Client: The antibody covers a patch of the target that mixes charged, polar and greasy side chains with stretches of exposed backbone. The target is an endonuclease domain-containing protein from Caulobacteraceae, and the sequences are these.
Target: MPEVLVWQALRGGRLVGRRFRRQHPVGPYILDFYCDELQLAVEIDGHSHDHPDRIAHDQRRTGWLNRQGVQMIRLAARDVLADMDGALGIIRRTVGR
Starting antibody, heavy then light variable domain: VH: EVQLVESGGGLVQPGKSLKLSCEASGFIFWAFAMHWVRQAPGRGLESVAYINRDGSTTKYADAVKGRFTVSRDNAKNLLFLQMNILKSEDTAMYYCARLKLKSAYWGQGTMVTVSS VL: DIQMTQSPSSLPASLGDRVTINCQASQDIEKALNWYQQKPGKAPKLLIYYASKLADGVPSRFSGSGSGRDSSFTISSLESEDIGSYYCQQDYDEFRTFGPGTKLEIK

Predicted structure:
Amino acid sequence: MPEVLVWQALRGGRLVGRRFRRQHPVGPYILDFYCDELQLAVEIDGHSHDHPDRIAHDQRRTGWLNRQGVQMIRLAARDVLADMDGALGIIRRTVGR
Amino acid sequence: EVQLVESGGGLVQPGKSLKLSCEASGFIFWAFAMHWVRQAPGRGLESVAYINRDGSTTKYADAVKGRFTVSRDNAKNLLFLQMNILKSEDTAMYYCARLKLKSAYWGQGTMVTVSS
Amino acid sequence: DIQMTQSPSSLPASLGDRVTINCQASQDIEKALNWYQQKPGKAPKLLIYYASKLADGVPSRFSGSGSGRDSSFTISSLESEDIGSYYCQQDYDEFRTFGPGTKLEIK
């Protein structure tokens, strides 16, 4: 649900004038939303009580993506549902630099 | 199209300094880490310096640490390499490069010759 | 720094030959290994990324394999335009490093 809301804001370059892809593969990983022109990934995180194995996997994934030059924006699903404009504002500020 | 154009090379005496520039176009420069790579005549490729997208992280080859400084001006789409205390072993073609997964773009290089 | 080695350093071969170049890293780099071709007087060109994936526009006669510390690059049938130097390069670390190169020559 929050993934759908964020996609509706991103698709067709609506939010930041740049094309995002959904479920985009980068190496061994799949990114929720990815803009190749900016090397920018946007991820919707719904996990509240992570198991240690999930935390370790996420750290390896983030480290690998950073070494490839991918910038990661993680949005909590609850924040998207509670304040969509605020969540989208994080994306705009990152792109607007 | 992605273009990287290096400048600032030339003949210089040992112990002197030189500053290289790279002008980037055709991509969103501030979104990418950038690299300097050199190649001595008849020799292989050697990474010299790395700088992340906002310049907060830099890394260097051991041979140049303390002598070379990489920097960038994201407003002007410029990458720089300040080379101090030049040595004859620094003689090389210097390339500006954008090295990302699936693609690599290189400039045509600028030649630095360090000789008495 | 992650140190890279290559073998052989020079490789004379005939047209139509199958050519293999090996690369070894000083540590486990998983599949974070790329292959470049460099023609004399030109900037390097990316051929293979992520150990085995072809870059856009690269002919299928080029291939790569490997994981961990050991990787290899193969040309299935050598063509005259394949003459040049070949470099492996790790991108496991933000500071990329290259192998010393393999010069491919027609004998």
What holds the two together at the outset?

Consultant: Numbering runs sequentially along each chain. On the heavy chain, Ile28, Trp30, Ala31 and Phe32 in CDR-H1 lie along the target's Glu37, Leu38 and Gln39, with Trp30 also against Arg97. Arg53 in CDR-H2 hydrogen-bonds to Gln71 and the backbone of Gly69. In CDR-H3, Lys100 pairs with the acidic Asp36, and Leu101 sits against Val26 and Trp64. On the light chain, Tyr50 covers Pro28 and Trp64, while the CDR-L3 residues Asp91, Tyr92 and Arg96 bond to Arg67 and Gln68. All of this is computed: the poses and the verdicts on binding come from a model's scoring of the interface, not from any experiment.

Client: The first mutant combines heavy Asp54 to Leu in CDR-H2, heavy Leu101 to Arg and light Asp91 to Arg. Does it gain or lose affinity relative to the parent?

Consultant: It is predicted to lose a great deal, so the parent stays. Asp54 has no steady contact to lose, but Leu101 packs against the target's Val26 and Trp64, and Asp91 bonds through its backbone to Gln68. The model finds no reliable pose for the mutant, so its new contacts can't be read. A charged Arg probably suits the greasy spot at Leu101 poorly, though the three mutations aren't separated.

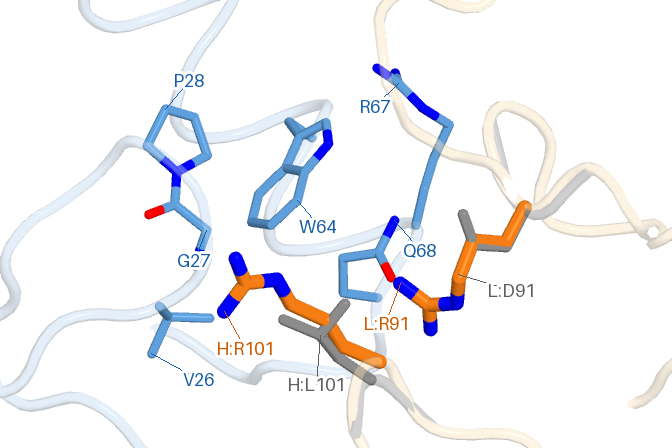
Heavy Leu101 to Arg and light Asp91 to Arg, laid onto the earlier design's pose near the target's Val26, Trp64 and Gln68; old side chains are gray, new ones orange and target residues blue. These views use one predicted model apiece and draw its polar contacts as dashes; only those that persist from model to model count as bonds in the text.

Client: Next come heavy Phe32 to Asn, heavy Lys100 to Arg and light Tyr92 to Trp. Is this mutant predicted to strengthen or weaken binding?

Consultant: Predicted to strengthen it, and it becomes the new parent. Phe32 packs on the target's Glu37 and Gln39; Asn32 instead hydrogen-bonds to Gln39. Arg100 keeps the salt bridge to Asp36 and adds hydrogen bonds to that residue's backbone and to Gln39, which it also packs against. Trp92 keeps the backbone bond to Arg67. Arg likely helps because it stays positive while offering more hydrogen bonds than Lys, but the gain belongs to the trio.

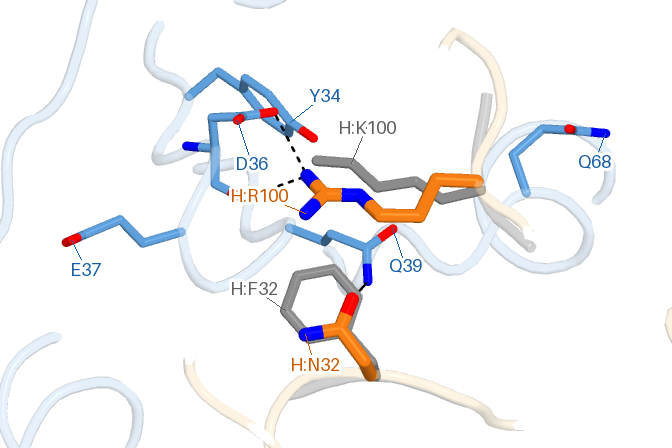
Heavy Lys100 to Arg and heavy Phe32 to Asn beside the target's Asp36, Glu37 and Gln39.

Client: Do heavy Leu101 to Gly and its CDR-H3 neighbor Lys102 to Arg make the binder stick better?

Consultant: No, predicted binding gets worse, and the parent is kept. Leu101 gives up Val26 and Trp64, since Gly101 has no steady contact with the target. Residue 102 loses only a slight brush with His24 and Pro25. The whole pose shifts, and heavy Trp30 no longer packs on Arg97. The likeliest reason is that Gly has no side chain to fill Leu's place, though the pair was changed together.

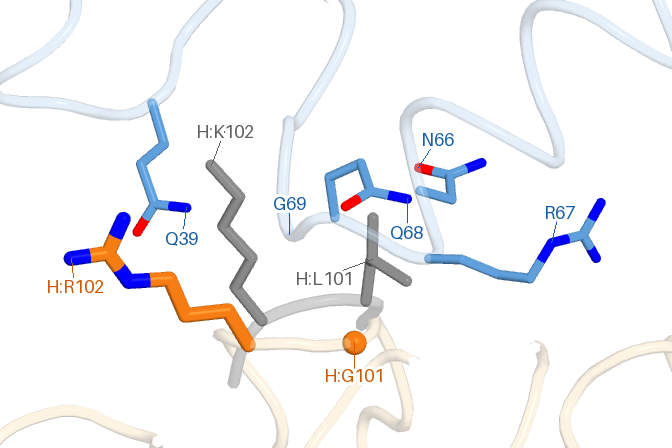
Heavy Leu101 to Gly and heavy Lys102 to Arg, with the old binder laid onto the new pose, near the target's Asn66, Arg67 and Gln68.

Client: Take heavy Arg100 to Pro on its own. What outcome for binding do you anticipate?

Consultant: A steep predicted decline; the parent stands. Arg100 holds the target's Asp36 by salt bridge and backbone hydrogen bond, and also engages Gln39. With Pro100 the model reaches no dependable pose. Pro is uncharged and can't replace the salt bridge, which probably accounts for much of the loss. As the only mutation, it carries the result alone.

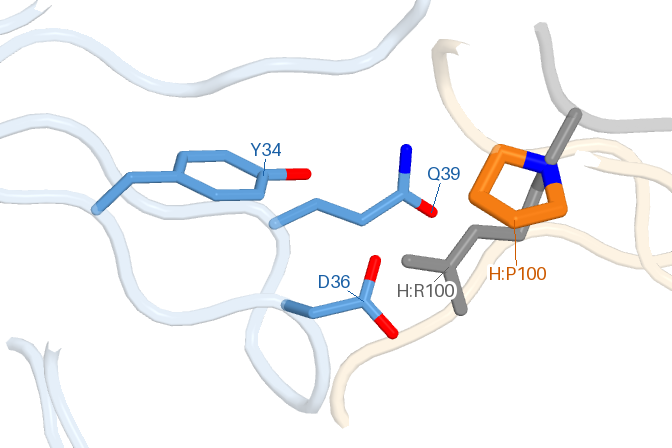
Heavy Arg100 to Pro beside the target's Tyr34, Asp36 and Gln39.

Client: Would you keep or drop the mutant with heavy Ile28 to Lys and heavy Leu101 to Thr?

Consultant: Drop it; binding is predicted to suffer badly. In the parent, Ile28 packs on the target's Glu37 and Leu38, and Leu101 on Val26 and Trp64. No trustworthy pose emerges for the mutant, so whether Lys28 reaches the acidic Glu37 is unknown. Thr is smaller and more polar than Leu, which may weaken the greasy contact at 101, but the two mutations can't be untangled.

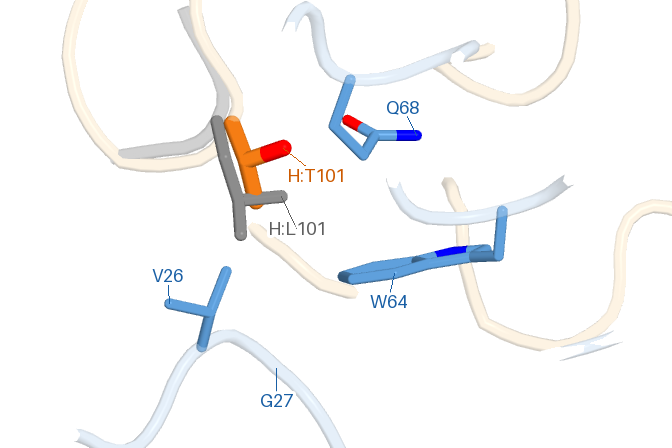
Heavy Leu101 to Thr, laid onto the earlier design's pose, near the target's Val26, Gly27, Trp64 and Gln68.

Client: If light Arg96 to Trp goes into CDR-L3, is the complex more or less stable?

Consultant: Much less stable, by prediction, and the parent is unchanged. The side chain of Arg96 hydrogen-bonds to the backbone of the target's Arg67. The model gives no firm pose with Trp96. Trp is bulky, uncharged and poorer in hydrogen-bonding groups, so it is probably a weak substitute. This is a single mutation, so the loss is its own.

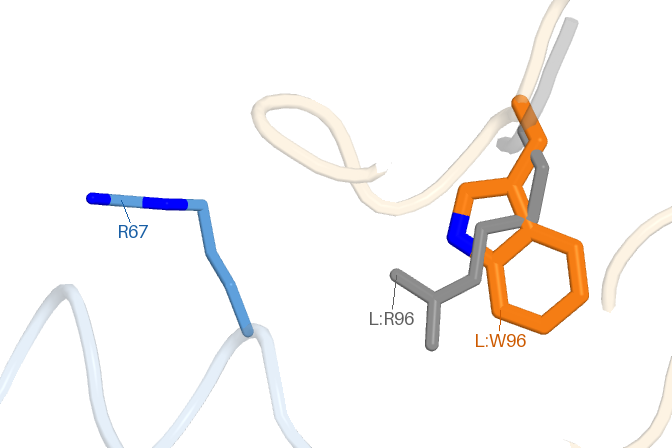
Light Arg96 to Trp beside the target's Arg67.

Client: Light Ala32, in CDR-L1, becomes Asn. Does this mutant gain or lose affinity against the parent?

Consultant: It gains, according to the model, and becomes the new parent. Ala32 makes no steady contact with the target. Asn32 both hydrogen-bonds to Trp64 and packs against it. The longer, polar side chain presumably turns an idle position into a working one, and with nothing else altered the credit is clearly its own.

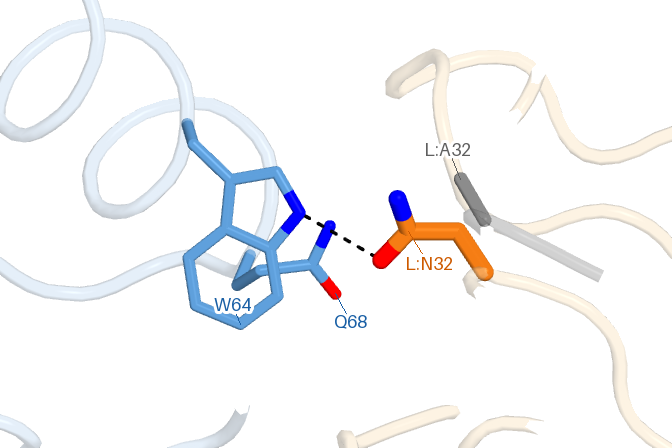
Light Ala32 to Asn beside the target's Trp64 and Gln68.

Client: What about heavy Ile28 to Thr with light Glu94 to Tyr, in CDR-L3? Is binding predicted to strengthen or weaken?

Consultant: It is predicted to strengthen, so this mutant is the new parent. Ile28 only packs on the target's Glu37 and Leu38. Thr28 keeps that packing and adds hydrogen bonds to Glu37, one through its backbone and one through its side chain. Glu94 packs on Arg67, while Tyr94 covers Asn66 as well. Thr's polar group probably suits the spot beside Glu37, but the two mutations share the credit.

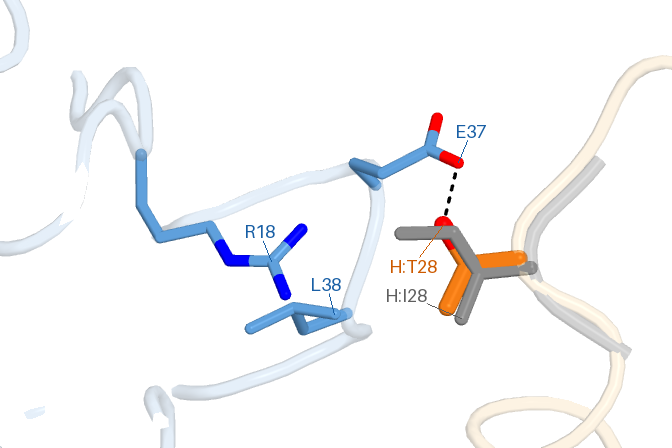
Heavy Ile28 to Thr beside the target's Arg18, Glu37 and Leu38.

Client: Does combining heavy Ala33 to Asp in CDR-H1, light Lys53 to Asn in CDR-L2 and light Asp91 to Thr make the binder stick better?

Consultant: No, predicted binding stays about where it was, and the parent is retained. Ala33 has no steady contact, and Asp33 comes only marginally near the target's Asn66 and Gly69. Residue 53 is idle before and after. Thr91 keeps the bond to Gln68, plausibly because the backbone makes it, not the side chain. Light Trp92 stops packing on Arg67, without a clear overall cost.

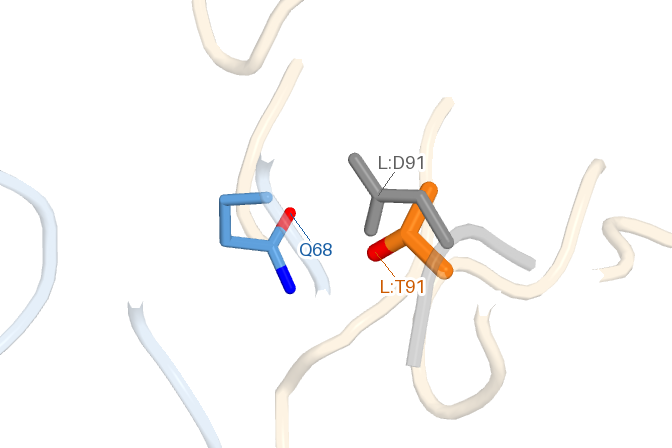
Light Asp91 to Thr beside the target's Gln68.

Client: And with light Lys53 left alone, so only heavy Ala33 to Asp and light Asp91 to Thr? What do you anticipate?

Consultant: Essentially no change in predicted binding, so the parent stays. Asp33 again makes only a marginal approach to Asn66 and Gly69, and Thr91 again holds Gln68 through its backbone. Trp92 loses its packing on Arg67, and light Asn32 its packing on Trp64. The contacts don't say what offsets those losses. The match with the previous mutant fits light residue 53 having little influence.

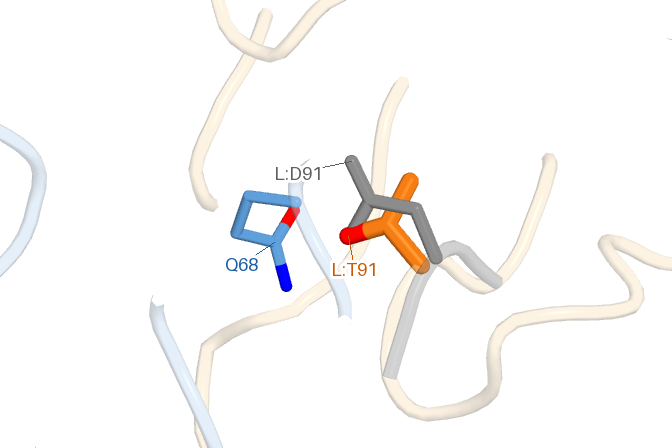
Light Asp91 to Thr, without the Lys53 mutation, beside the target's Gln68.

Client: Heavy Trp30 to Glu and heavy Asn32 to Thr both fall in CDR-H1. Keep or drop?

Consultant: Drop; the predicted loss is large. Trp30 packs on the target's Leu38 and Arg97, whereas Glu30 makes no steady contact. Asn32 hydrogen-bonds to Gln39, and Thr32 merely grazes it. Nearby, Ala31 loses its backbone bond to Gln39, Arg100 its salt bridge to Asp36, and light Trp92 its packing on Arg67. Losing Trp's broad aromatic surface is a likely contributor, though the mutations came as a pair.

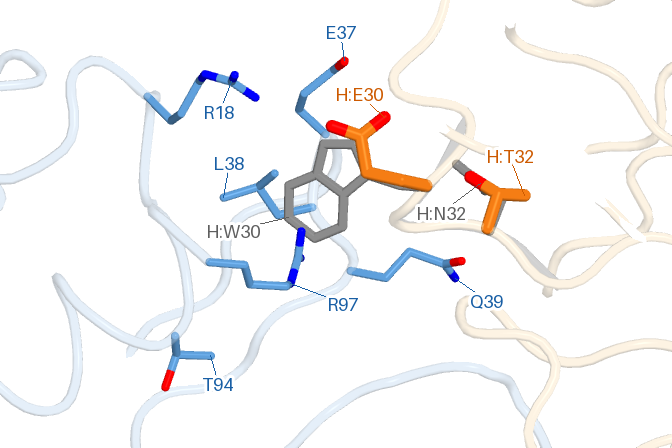
Heavy Trp30 to Glu and heavy Asn32 to Thr beside the target's Leu38, Gln39 and Arg97.

Client: With heavy Arg53 to Leu and light Arg96 to Ser, is the complex more or less stable?

Consultant: Far less stable, by prediction; the parent holds. The side chain of Arg53 now hydrogen-bonds to the backbone of the target's Leu38, Gln39 and Gly69, and to Gln71. Arg96 bonds to the backbone of Arg67. The mutant yields no pose worth reading. Leu can't hydrogen-bond through its side chain, which probably hurts, but the share due to each mutation is unknown.

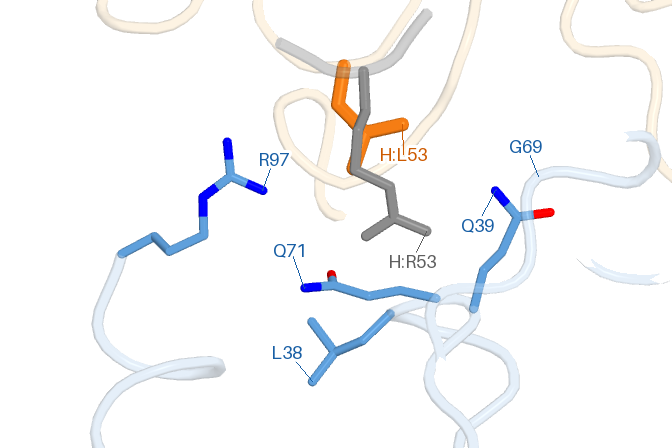
Heavy Arg53 to Leu beside the target's Leu38, Gln39, Gly69 and Gln71.

Client: Now heavy Arg53 to Met, light Tyr50 to Phe and light Trp92 to Val. Does this mutant gain or lose affinity?

Consultant: It loses heavily in the prediction, and the parent remains. Arg53 has the same hydrogen bonds at stake. Tyr50 packs on the target's Gly27, Pro28 and Trp64, and Trp92 on Arg67, which it also bonds through its backbone. Again the model offers no confident arrangement. Met lacks Arg's charge and hydrogen-bonding capacity, a plausible cause, but three mutations are entangled here.

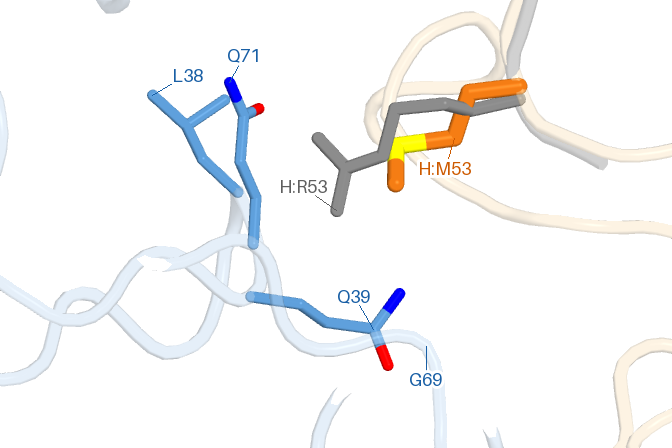
Heavy Arg53 to Met, laid onto the earlier design's pose, near the target's Leu38, Gln39, Gly69 and Gln71.

Client: Heavy Phe27 to Lys, at the start of CDR-H1, is a single mutation. Is it predicted to strengthen or weaken binding?

Consultant: To weaken it severely, so the parent stays. Phe27 has only a slight contact with the target's Glu37, and Lys27 has none that lasts, despite its opposite charge. Thr28 loses its side-chain hydrogen bond to Glu37, and light Trp92 its packing on Arg67. These changes don't fully explain so large a drop. Phe27 may matter more for supporting its own loop, but that is a guess.

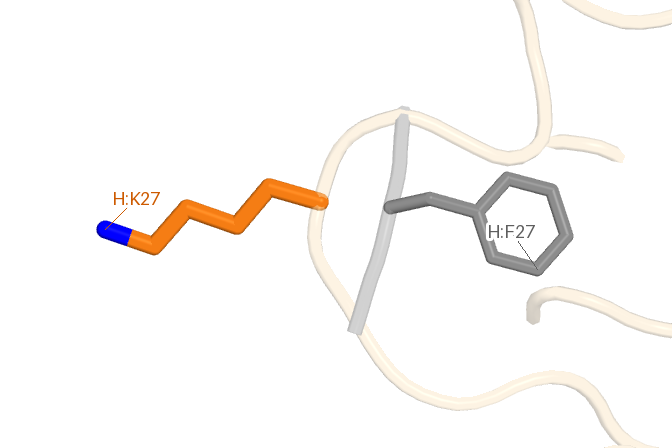
Heavy Phe27 to Lys, with the old binder laid onto the new pose and no target residue close enough to be drawn.

Client: Does the binder stick better with heavy Asn32 returned to Phe and light Asn32 changed to Asp?

Consultant: No, predicted binding is much worse, and the parent is kept. Heavy Phe32 packs on the target's Gln39 in place of Asn's hydrogen bond. Light Asp32 still bonds to and packs on Trp64. Thr28 gains a bond to Arg18, but Trp30 loses Arg97, Arg100 loses its hydrogen bond to Gln39, and light Trp92 loses its packing on Arg67. Phe's nonpolar ring probably serves polar Gln39 less well, though the pair isn't separated.

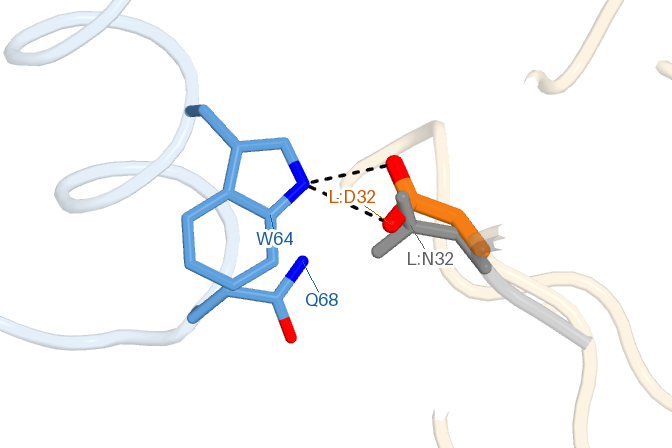
Light Asn32 to Asp beside the target's Trp64 and Gln68.

Client: Then heavy Leu101 to Ile with light Asn32 to Val. What outcome do you anticipate?

Consultant: A predicted decline, so the parent is unchanged. Leu101 packs on the target's Val26; Ile101 moves to Trp64 and Gln68. Val32 still packs on Trp64 but, being nonpolar, loses the hydrogen bond, a likely part of the cost. Light Trp92 exchanges its contacts with Arg67 for backbone bonds to Trp64 and Gln68, Arg96 gains a bond to Gln68, and Tyr94 lets go of Asn66. New contacts evidently don't guarantee a better prediction.

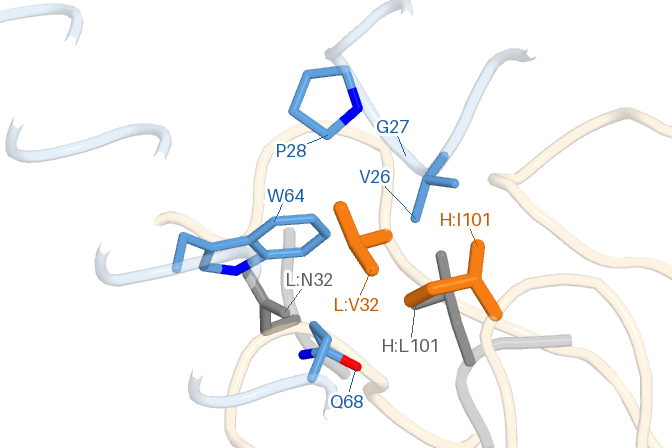
Heavy Leu101 to Ile and light Asn32 to Val near the target's Val26, Trp64 and Gln68.

Client: Which design stands as the best overall?

Consultant: The parent that carries heavy Thr28, Asn32 and Arg100 with light Asn32, Trp92 and Tyr94. It is predicted to bind far better than the starting antibody, with a confident modelled interface, though whether it truly binds is untested.
Best design: VH: EVQLVESGGGLVQPGKSLKLSCEASGFTFWANAMHWVRQAPGRGLESVAYINRDGSTTKYADAVKGRFTVSRDNAKNLLFLQMNILKSEDTAMYYCARLRLKSAYWGQGTMVTVSS VL: DIQMTQSPSSLPASLGDRVTINCQASQDIEKNLNWYQQKPGKAPKLLIYYASKLADGVPSRFSGSGSGRDSSFTISSLESEDIGSYYCQQDWDYFRTFGPGTKLEIK

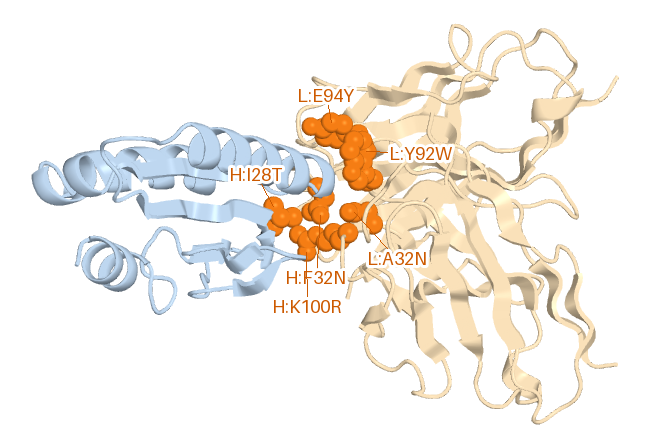
The whole final complex, with the target pale blue, the binder pale orange and the side chains that differ from the start shown as orange spheres.

Client: What, then, does this target want from a binder?

Consultant: The predictions favor a positive side chain at heavy 100, facing Asp36. Arg serves there, and Pro alone is very costly. They also favor Arg at light 96, reaching the backbone of Arg67, where Trp alone fails badly. Arg at heavy 53 looks just as useful across Leu38, Gln39, Gly69 and Gln71, but Leu and Met were tried there only in company.

Beside Trp64, light 32 wants a side chain that can both pack and hydrogen-bond. Asn earns its gain alone, while Asp and Val appear only in losing pairs. Along Glu37 and Gln39, small polar residues fit the better predictions: Thr at heavy 28 and Asn at heavy 32, each credited only within a group. Aromatics seem to suit heavy 30, against Leu38 and Arg97, and light 50, 92 and 94, around Trp64 and Arg67, though none of these was tested singly.

Leu is the safest choice at heavy 101. Arg, Gly, Thr and Ile all sit in weaker mutants, always with a partner mutation. Heavy Phe27 deserves keeping despite its faint contact. Light 91 works through its backbone, so Thr is tolerated, while Arg appears only in a failed trio. Heavy 33 and light 53 offer little leverage. Above all, avoid trading away the Arg side chains that hold Asp36 and the target's backbone.